Ranking nanobody variants against GrpB

Target, glutamate-rich protein GrpB: MKIQVVAYSNTWPAIYQNESEQISAILEDNLVAIHHIGSTSVPGLQAKPIIDIMPVVRNITAVDAHNNAFEKLGYECMGEFGMPGRRYFRKGSETRTHHIHIFEEANQVDITRHLAVRDYLRSHQDVADAYGELKAKLALEYPDDIDGYCDGKDAFVKEMEREAVRWRTNH

Starting nanobody (VHH): QLQLVESGGGLVQAGGSLRLSCTASGSGDAMGWFRQGPGKEREFVAVIRWSDGRTWYVDSVKGRFTISRDNAKNTLYLQMNSLKSEDTAVYYCAALQYFDGYHFYWGKGTRVTVSS

Folding the sequences together gives this model.
Amino acid sequence: MKIQVVAYSNTWPAIYQNESEQISAILEDNLVAIHHIGSTSVPGLQAKPIIDIMPVVRNITAVDAHNNAFEKLGYECMGEFGMPGRRYFRKGSETRTHHIHIFEEANQVDITRHLAVRDYLRSHQDVADAYGELKAKLALEYPDDIDGYCDGKDAFVKEMEREAVRWRTNH
Amino acid sequence: QLQLVESGGGLVQAGGSLRLSCTASGSGDAMGWFRQGPGKEREFVAVIRWSDGRTWYVDSVKGRFTISRDNAKNTLYLQMNSLKSEDTAVYYCAALQYFDGYHFYWGKGTRVTVSS
Repeated sequence: MKIQVVAYSNTWPAIYQNESEQISAILEDNLVAIHHIGSTSVPGLQAKPIIDIMPVVRNITAVDAHNNAFEKLGYECMGEFGMPGRRYFRKGSETRTHHIHIFEEANQVDITRHLAVRDYLRSHQDVADAYGELKAKLALEYPDDIDGYCDGKDAFVKEMEREAVRWRTNH
Repeated sequence: QLQLVESGGGLVQAGGSLRLSCTASGSGDAMGWFRQGPGKEREFVAVIRWSDGRTWYVDSVKGRFTISRDNAKNTLYLQMNSLKSEDTAVYYCAALQYFDGYHFYWGKGTRVTVSS
């Protein structure tokens, strides 16, 4: 899969909203909240054009009853895939378009981290711009090497995540 | 570039023990072990969350396998005791990044064969 980092698209919020409505309909009363996360949730941030969606549910094991409904929307159901208690879904077999990361409400560590980073970047344009430029540079350097791309951004992401969590505690 | 190198696999009799090692050039948000048996899909075995050291195991290995780390050596371990034939698999070390396009780094694997 080729790595492309593109300019922020004004269509991304609408794409998220449309998909989130369908996911909400599947999860029904189990759904507590649903969030747009990741780089496409940050206006102005250059990103891979993959919409990351984080539903928060009351009971994670109850999600498994809906796997057929997610498949009808075009998702591959990945189960926990290395993350105990998560349910992971991915859409776009040739070109990835969406990821779903479902967490149980009680799992606040993972939920808070994702939201803190999103909210931090939304309110700190200088950090978002620096991150976007780094990603764009790495995508050019490693267009066919996802490990090289991810490794190249690792130090920035670790520091940004630390700052975002600290910032959230002071908010 | 994050690199993961597994070692310690081999042939062992049922009831025996092996210790797998994984040397890493860095860490993710979590690190763990997965395994793939003949004709089967890769399955989760054990994971340690790097921030607080909390561990999780698949039910079939609880009480027999112990995941641990040595931060000074950037090394992840899997101590496997009371091995069973169904533990036969290629064991993969993995590092997980949770932010901005969730990604696994995979090692090349080390083979464990448990003979009866």

The site combined a GrpB loop, Phe81 to Pro84, with helices bearing both hydrophobic and charged side chains. The starting binder met the loop partly through its framework and the helices mostly through CDR3, its third binding loop. Numbering is sequential along each chain. All structures and outcomes here were predicted by computer, and none came from an assay. Each trial was built on and compared with the parent, the best design up to that point.

1. Glycine in place of Tyr102 ranked about level with the parent, which was kept. The tyrosine had rested against GrpB Arg86 and His101. The variant could not be placed reliably, so contacts did not explain the tie.

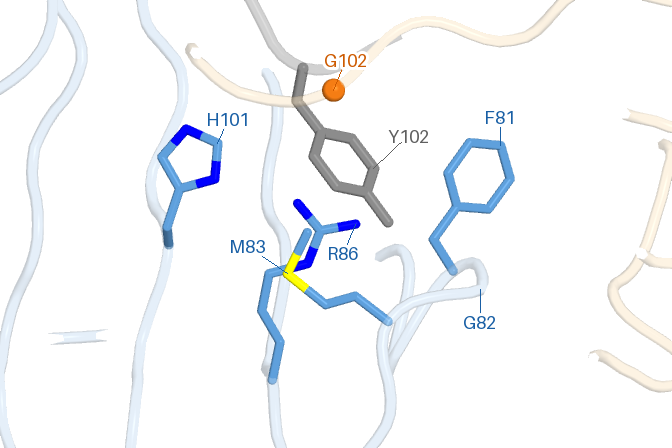
Glycine (new, orange) in place of Tyr102 (old, gray), with GrpB Arg86 and His101 in blue. Throughout, dashed lines are the polar contacts of just the one model drawn; the text goes by what most predictions agree on, which may be fewer bonds.

2. Glutamine in place of Arg49 and lysine in place of Asp100 ranked worse and were dropped. Binder Asp100 had formed salt bridges with target Lys135 and Lys153, so reversing its charge may have caused repulsion. The pose was uncertain, however, and neither replacement was tested alone.

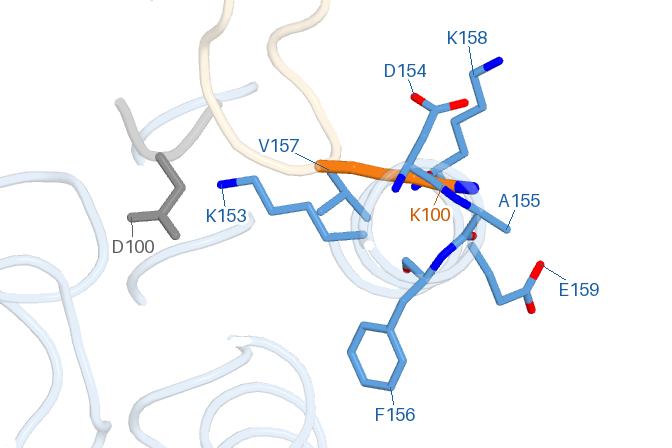
Lysine in place of Asp100, overlaid on the parent's pose, with GrpB Lys153, Asp154 and Val157.

3. Phenylalanine in place of Ser51 was predicted to be harmless, but was not adopted. The ring reached target Arg113, whereas serine had lacked a steady partner. Losses elsewhere, including binder Phe34 against target Phe81, may have offset the gain.

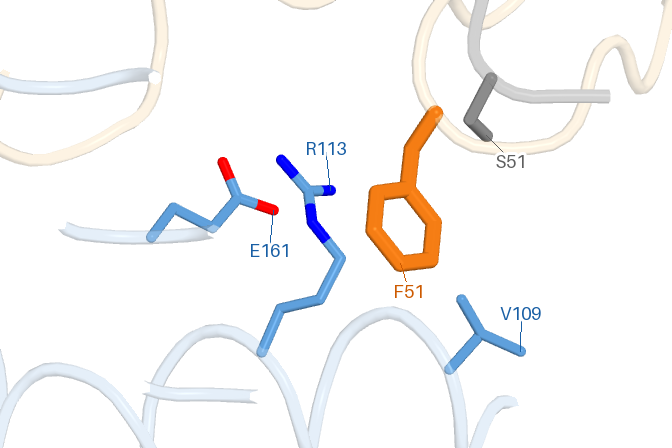
Phenylalanine in place of Ser51, with GrpB Val109, Arg113 and Glu161.

4. Phenylalanine in place of Tyr98 and threonine in place of Phe99 ranked about the same, leaving the parent unchanged. Binder residue 98 stayed on target Met83, and its backbone gained a hydrogen bond to target Arg113. Threonine kept GrpB Val157 but exchanged Val117, Tyr131 and Met160 for Glu161, suggesting that the large ring at 99 was dispensable.

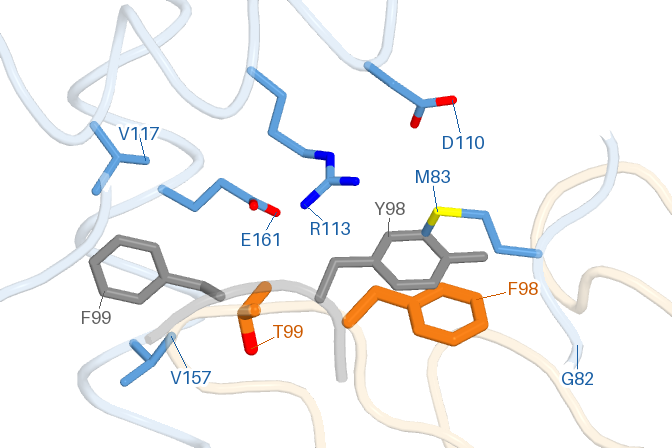
Phenylalanine in place of Tyr98 and threonine in place of Phe99, with GrpB Met83, Arg113 and Val157.

5. Threonine in place of Phe99 and isoleucine in place of Phe104 ranked better, giving a new parent. Threonine again met target Val157 and Glu161, while isoleucine preserved the hydrophobic contact with target Phe81. Binder Tyr105 gained a hydrogen bond to target Asp151, and binder Asp29 no longer sat near the like charge of target Glu161. Since trial 4 also contained the threonine, the accompanying replacements probably made the difference.

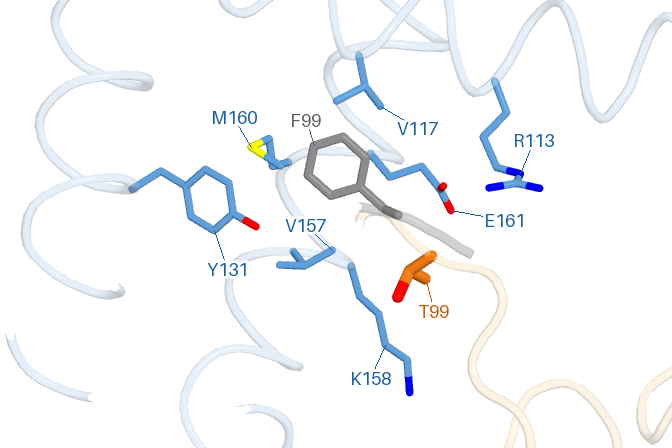
Threonine in place of Phe99, with GrpB Val117, Val157 and Glu161.

6. Asparagine in place of Gln97 and tyrosine in place of Asp100 outperformed the parent in silico, and both were kept. The shorter amide hydrogen-bonded to target Asp154, which glutamine had only grazed in the parent. Tyrosine gave up a hydrogen bond to GrpB Tyr131, but added packing against its His114, Val117 and Met160 and hydrogen bonds with its Gly38 and Glu161. Either the amide's fit or the fuller packing could have helped.

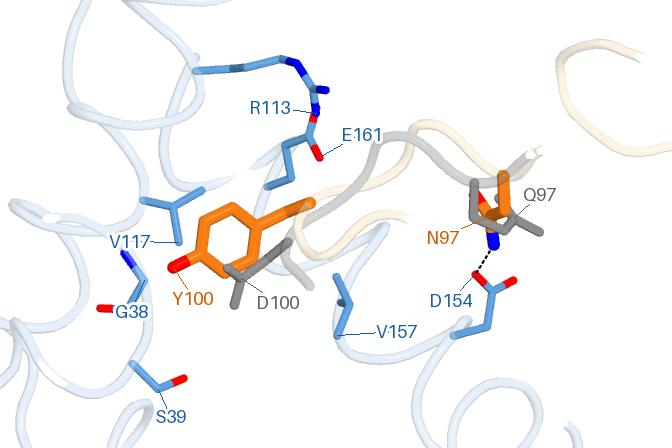
Asparagine in place of Gln97 and tyrosine in place of Asp100, with GrpB Gly38, Val117 and Asp154.

7. Glutamine in place of Thr99 and isoleucine in place of Tyr102 ranked far worse and were discarded. In this parent, the tyrosine had hydrogen-bonded to GrpB Arg113 and His114 while lying against Met83, Arg86 and His101. Isoleucine, lacking both ring and hydroxyl, touched only target Met83 and His114. That was a plausible cause, although glutamine also lost target Val157.

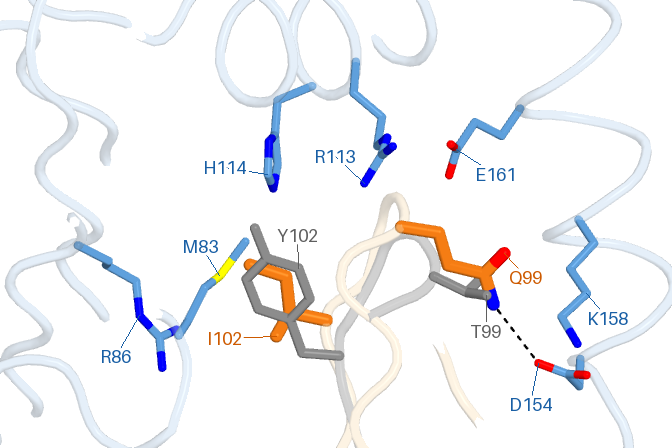
Glutamine in place of Thr99 and isoleucine in place of Tyr102, with GrpB Arg113, His114 and Lys158.

8. Isoleucine in place of Leu96 and phenylalanine in place of Tyr98 were together predicted to be very harmful, so the parent stood. Contacts with target Gly82 and Met83 survived, but residue 98 lost its hydrogen bonds to target Arg113 and the Gly82 backbone. The parent in trial 4 had lacked those bonds, perhaps explaining why phenylalanine was tolerated there. The isoleucine's share remained unknown.

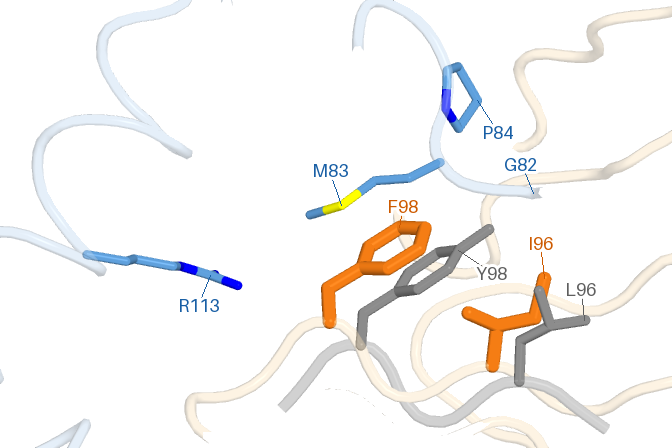
Isoleucine in place of Leu96 and phenylalanine in place of Tyr98, with GrpB Gly82, Met83 and Arg113.

9. Phenylalanine in place of Trp56 and valine in place of Tyr100 made the design more likely to bind, by the model, and it became the parent. The smaller ring still covered target Pro84. Valine lost GrpB Gly38, Val157 and Met160 but retained His114, Val117 and the bond from its own backbone to Glu161. Tyrosine's longer reach was apparently unnecessary, though neither replacement could be credited alone.

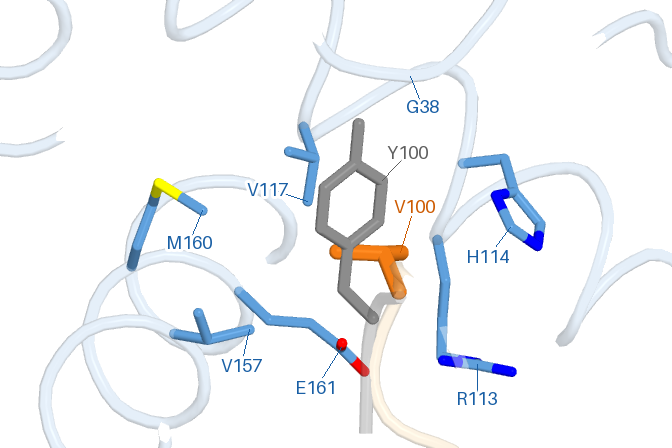
Valine in place of Tyr100, with GrpB His114, Val117 and Glu161.

10. Proline in place of Val47 underperformed badly in silico and was dropped. Valine had sat against target Pro84, whereas proline only brushed target Gly82, and binder Phe44 lost target Phe81. Proline restricts the backbone and lacks an amide hydrogen, so it may have distorted this framework strand.

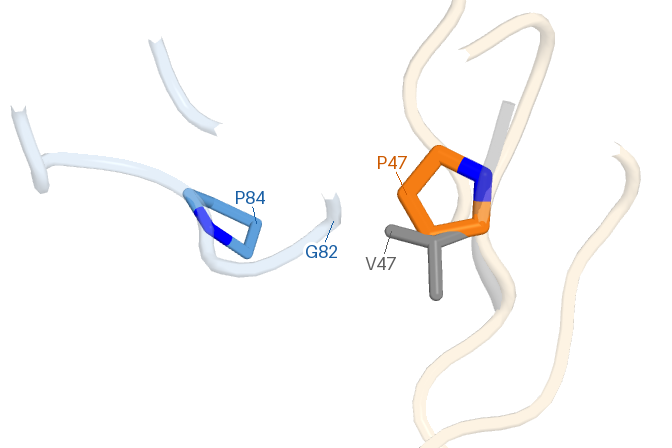
Proline in place of Val47, with GrpB Gly82 and Pro84.

11. Isoleucine in place of Val100 was predicted to be helpful and was carried forward. It kept GrpB His114 and the backbone bond, while trading Val117 for packing against Arg113 and Glu161. Binder Thr99 and Tyr102 gained hydrogen bonds to target Lys158 and Arg113, respectively. One extra carbon seemed to improve the seating of the neighboring residues too.

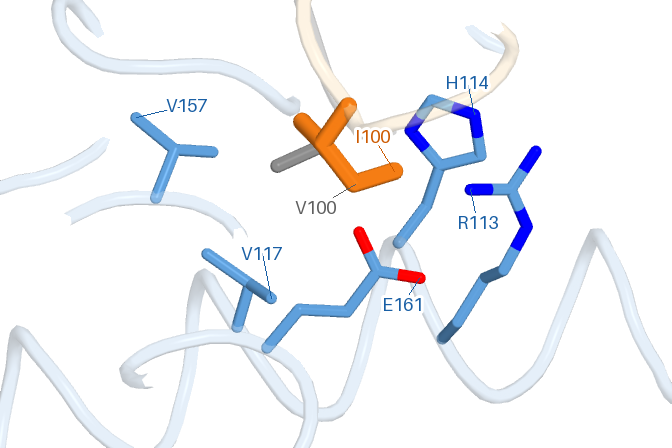
Isoleucine in place of Val100, with GrpB Arg113, His114 and Glu161.

12. Tryptophan in place of Val47 ranked far worse and was not kept. No dependable pose emerged. The bulky indole may not have fitted where valine had met target Pro84.

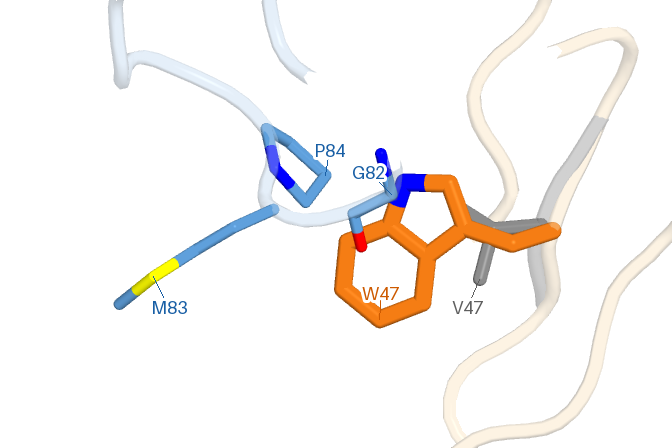
Tryptophan in place of Val47, overlaid on the parent's pose, with GrpB Gly82, Met83 and Pro84.

13. With tryptophan in place of Phe56 and histidine in place of Ile100, the design was much less likely to bind, by the model, and the parent stayed. Tryptophan still touched target Pro84. Histidine left GrpB Arg113 and His114 for Gly38, Val117, Tyr131 and Met160, and binder Thr99 lost its hydrogen bond. That shift may have been costly, but its effect could not be separated from the tryptophan's.

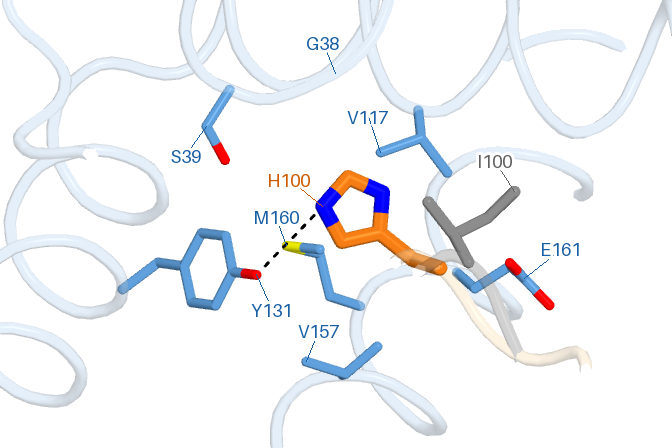
Histidine in place of Ile100, with GrpB Gly38, Val117, Tyr131 and Met160.

14. Methionine in place of Ile100 and glutamate in place of Tyr102 underperformed in silico and were set aside. Glutamate formed a salt bridge with target Arg86 but lost the tyrosine's packing and hydrogen bonds, while methionine lay against target Gly38 and Val117. The new charge pair apparently did not compensate for both residues leaving target Arg113 and His114.

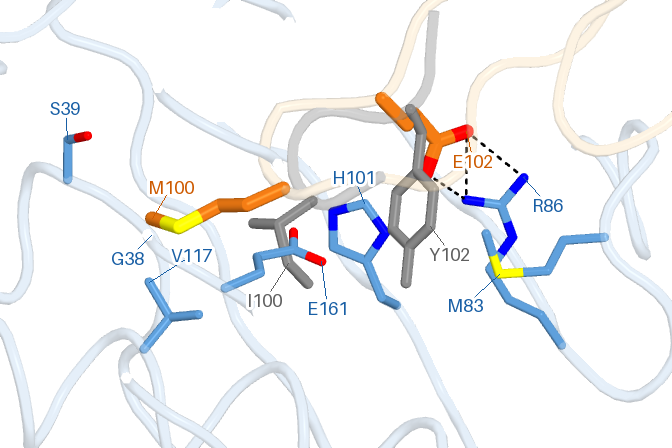
Methionine in place of Ile100 and glutamate in place of Tyr102, with GrpB Gly38, Arg86 and Val117.

15. Isoleucine in place of His103 was predicted to be very harmful and was discarded. Histidine had lain against GrpB Ile146 and Cys150 and hydrogen-bonded to Asp147. Isoleucine touched target Cys150 and Lys153, but its side chain could form no such bond. The position seemed to need a polar group as well as bulk.

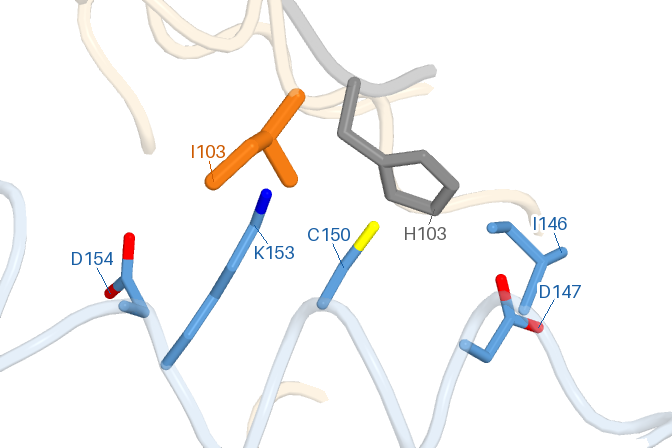
Isoleucine in place of His103, with GrpB Ile146, Asp147, Cys150 and Lys153.

16. Histidine in place of Asn97 ranked worse, so asparagine stayed. The hydrogen bond to target Asp154 gave way to a glancing contact, and binder Thr99 lost its bond to target Lys158. The ring probably could not reproduce the small amide's geometry.

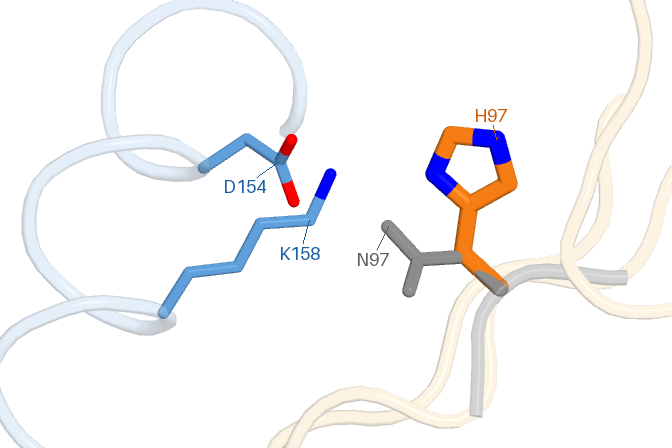
Histidine in place of Asn97, with GrpB Asp154 and Lys158.

17. Tyrosine in place of Thr99 underperformed in silico and was dropped. It still met GrpB Val157 and Lys158, but the hydrogen bond to that lysine disappeared, as did the one from binder Asn97 to target Asp154. A ring here may have disturbed polar contacts that threonine allowed.

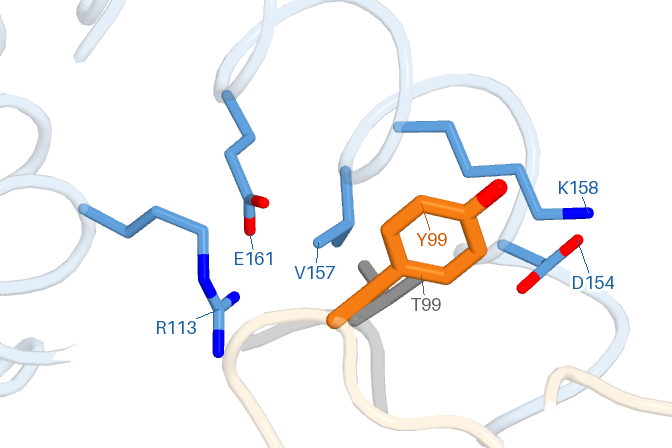
Tyrosine in place of Thr99, with GrpB Asp154, Val157 and Lys158.

The best design overall came from trial 11. It differed from the start by Phe56, Asn97, Thr99, Ile100 and Ile104, ranked far better, and had a confidently predicted interface.

Final sequence: QLQLVESGGGLVQAGGSLRLSCTASGSGDAMGWFRQGPGKEREFVAVIRWSDGRTFYVDSVKGRFTISRDNAKNTLYLQMNSLKSEDTAVYYCAALNYTIGYHIYWGKGTRVTVSS

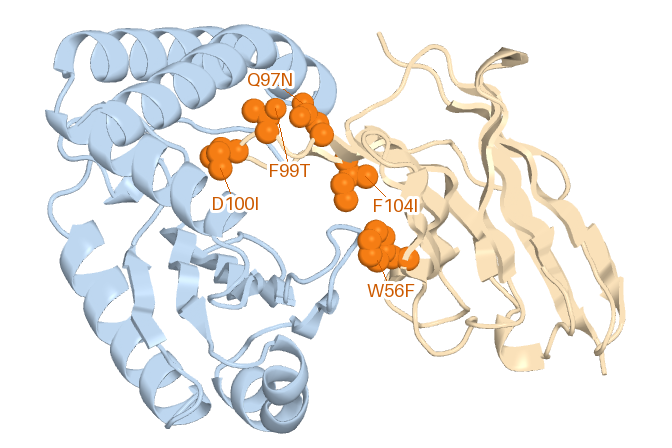
The final complex, with GrpB pale blue, the binder pale orange and side chains that differ from the start as orange spheres.

At the GrpB loop, the predictions favored hydrophobic cover: binder Phe34, Phe44, Ile104 and Trp106 on target Phe81, binder Leu96 on target Gly82, and binder Val47 and Phe56 on target Pro84. Several of these were never varied. Tyrosine was favored at binder positions 98 and 102, where it combined packing on target Met83 with hydrogen bonds, although the evidence came from paired replacements and early losses of either were tolerated.

Along the helices, the predictions favored a short amide at binder 97 for target Asp154, a small hydroxyl side chain at 99 for target Lys158, a branched hydrophobe at 100 for target Arg113 and His114, and histidine at 103 for target Asp147. They argued against proline or tryptophan at binder 47, histidine at 97, tyrosine at 99 and isoleucine at 103. Lysine, histidine and methionine at 100 also looked unfavorable, though each was tried only alongside another replacement.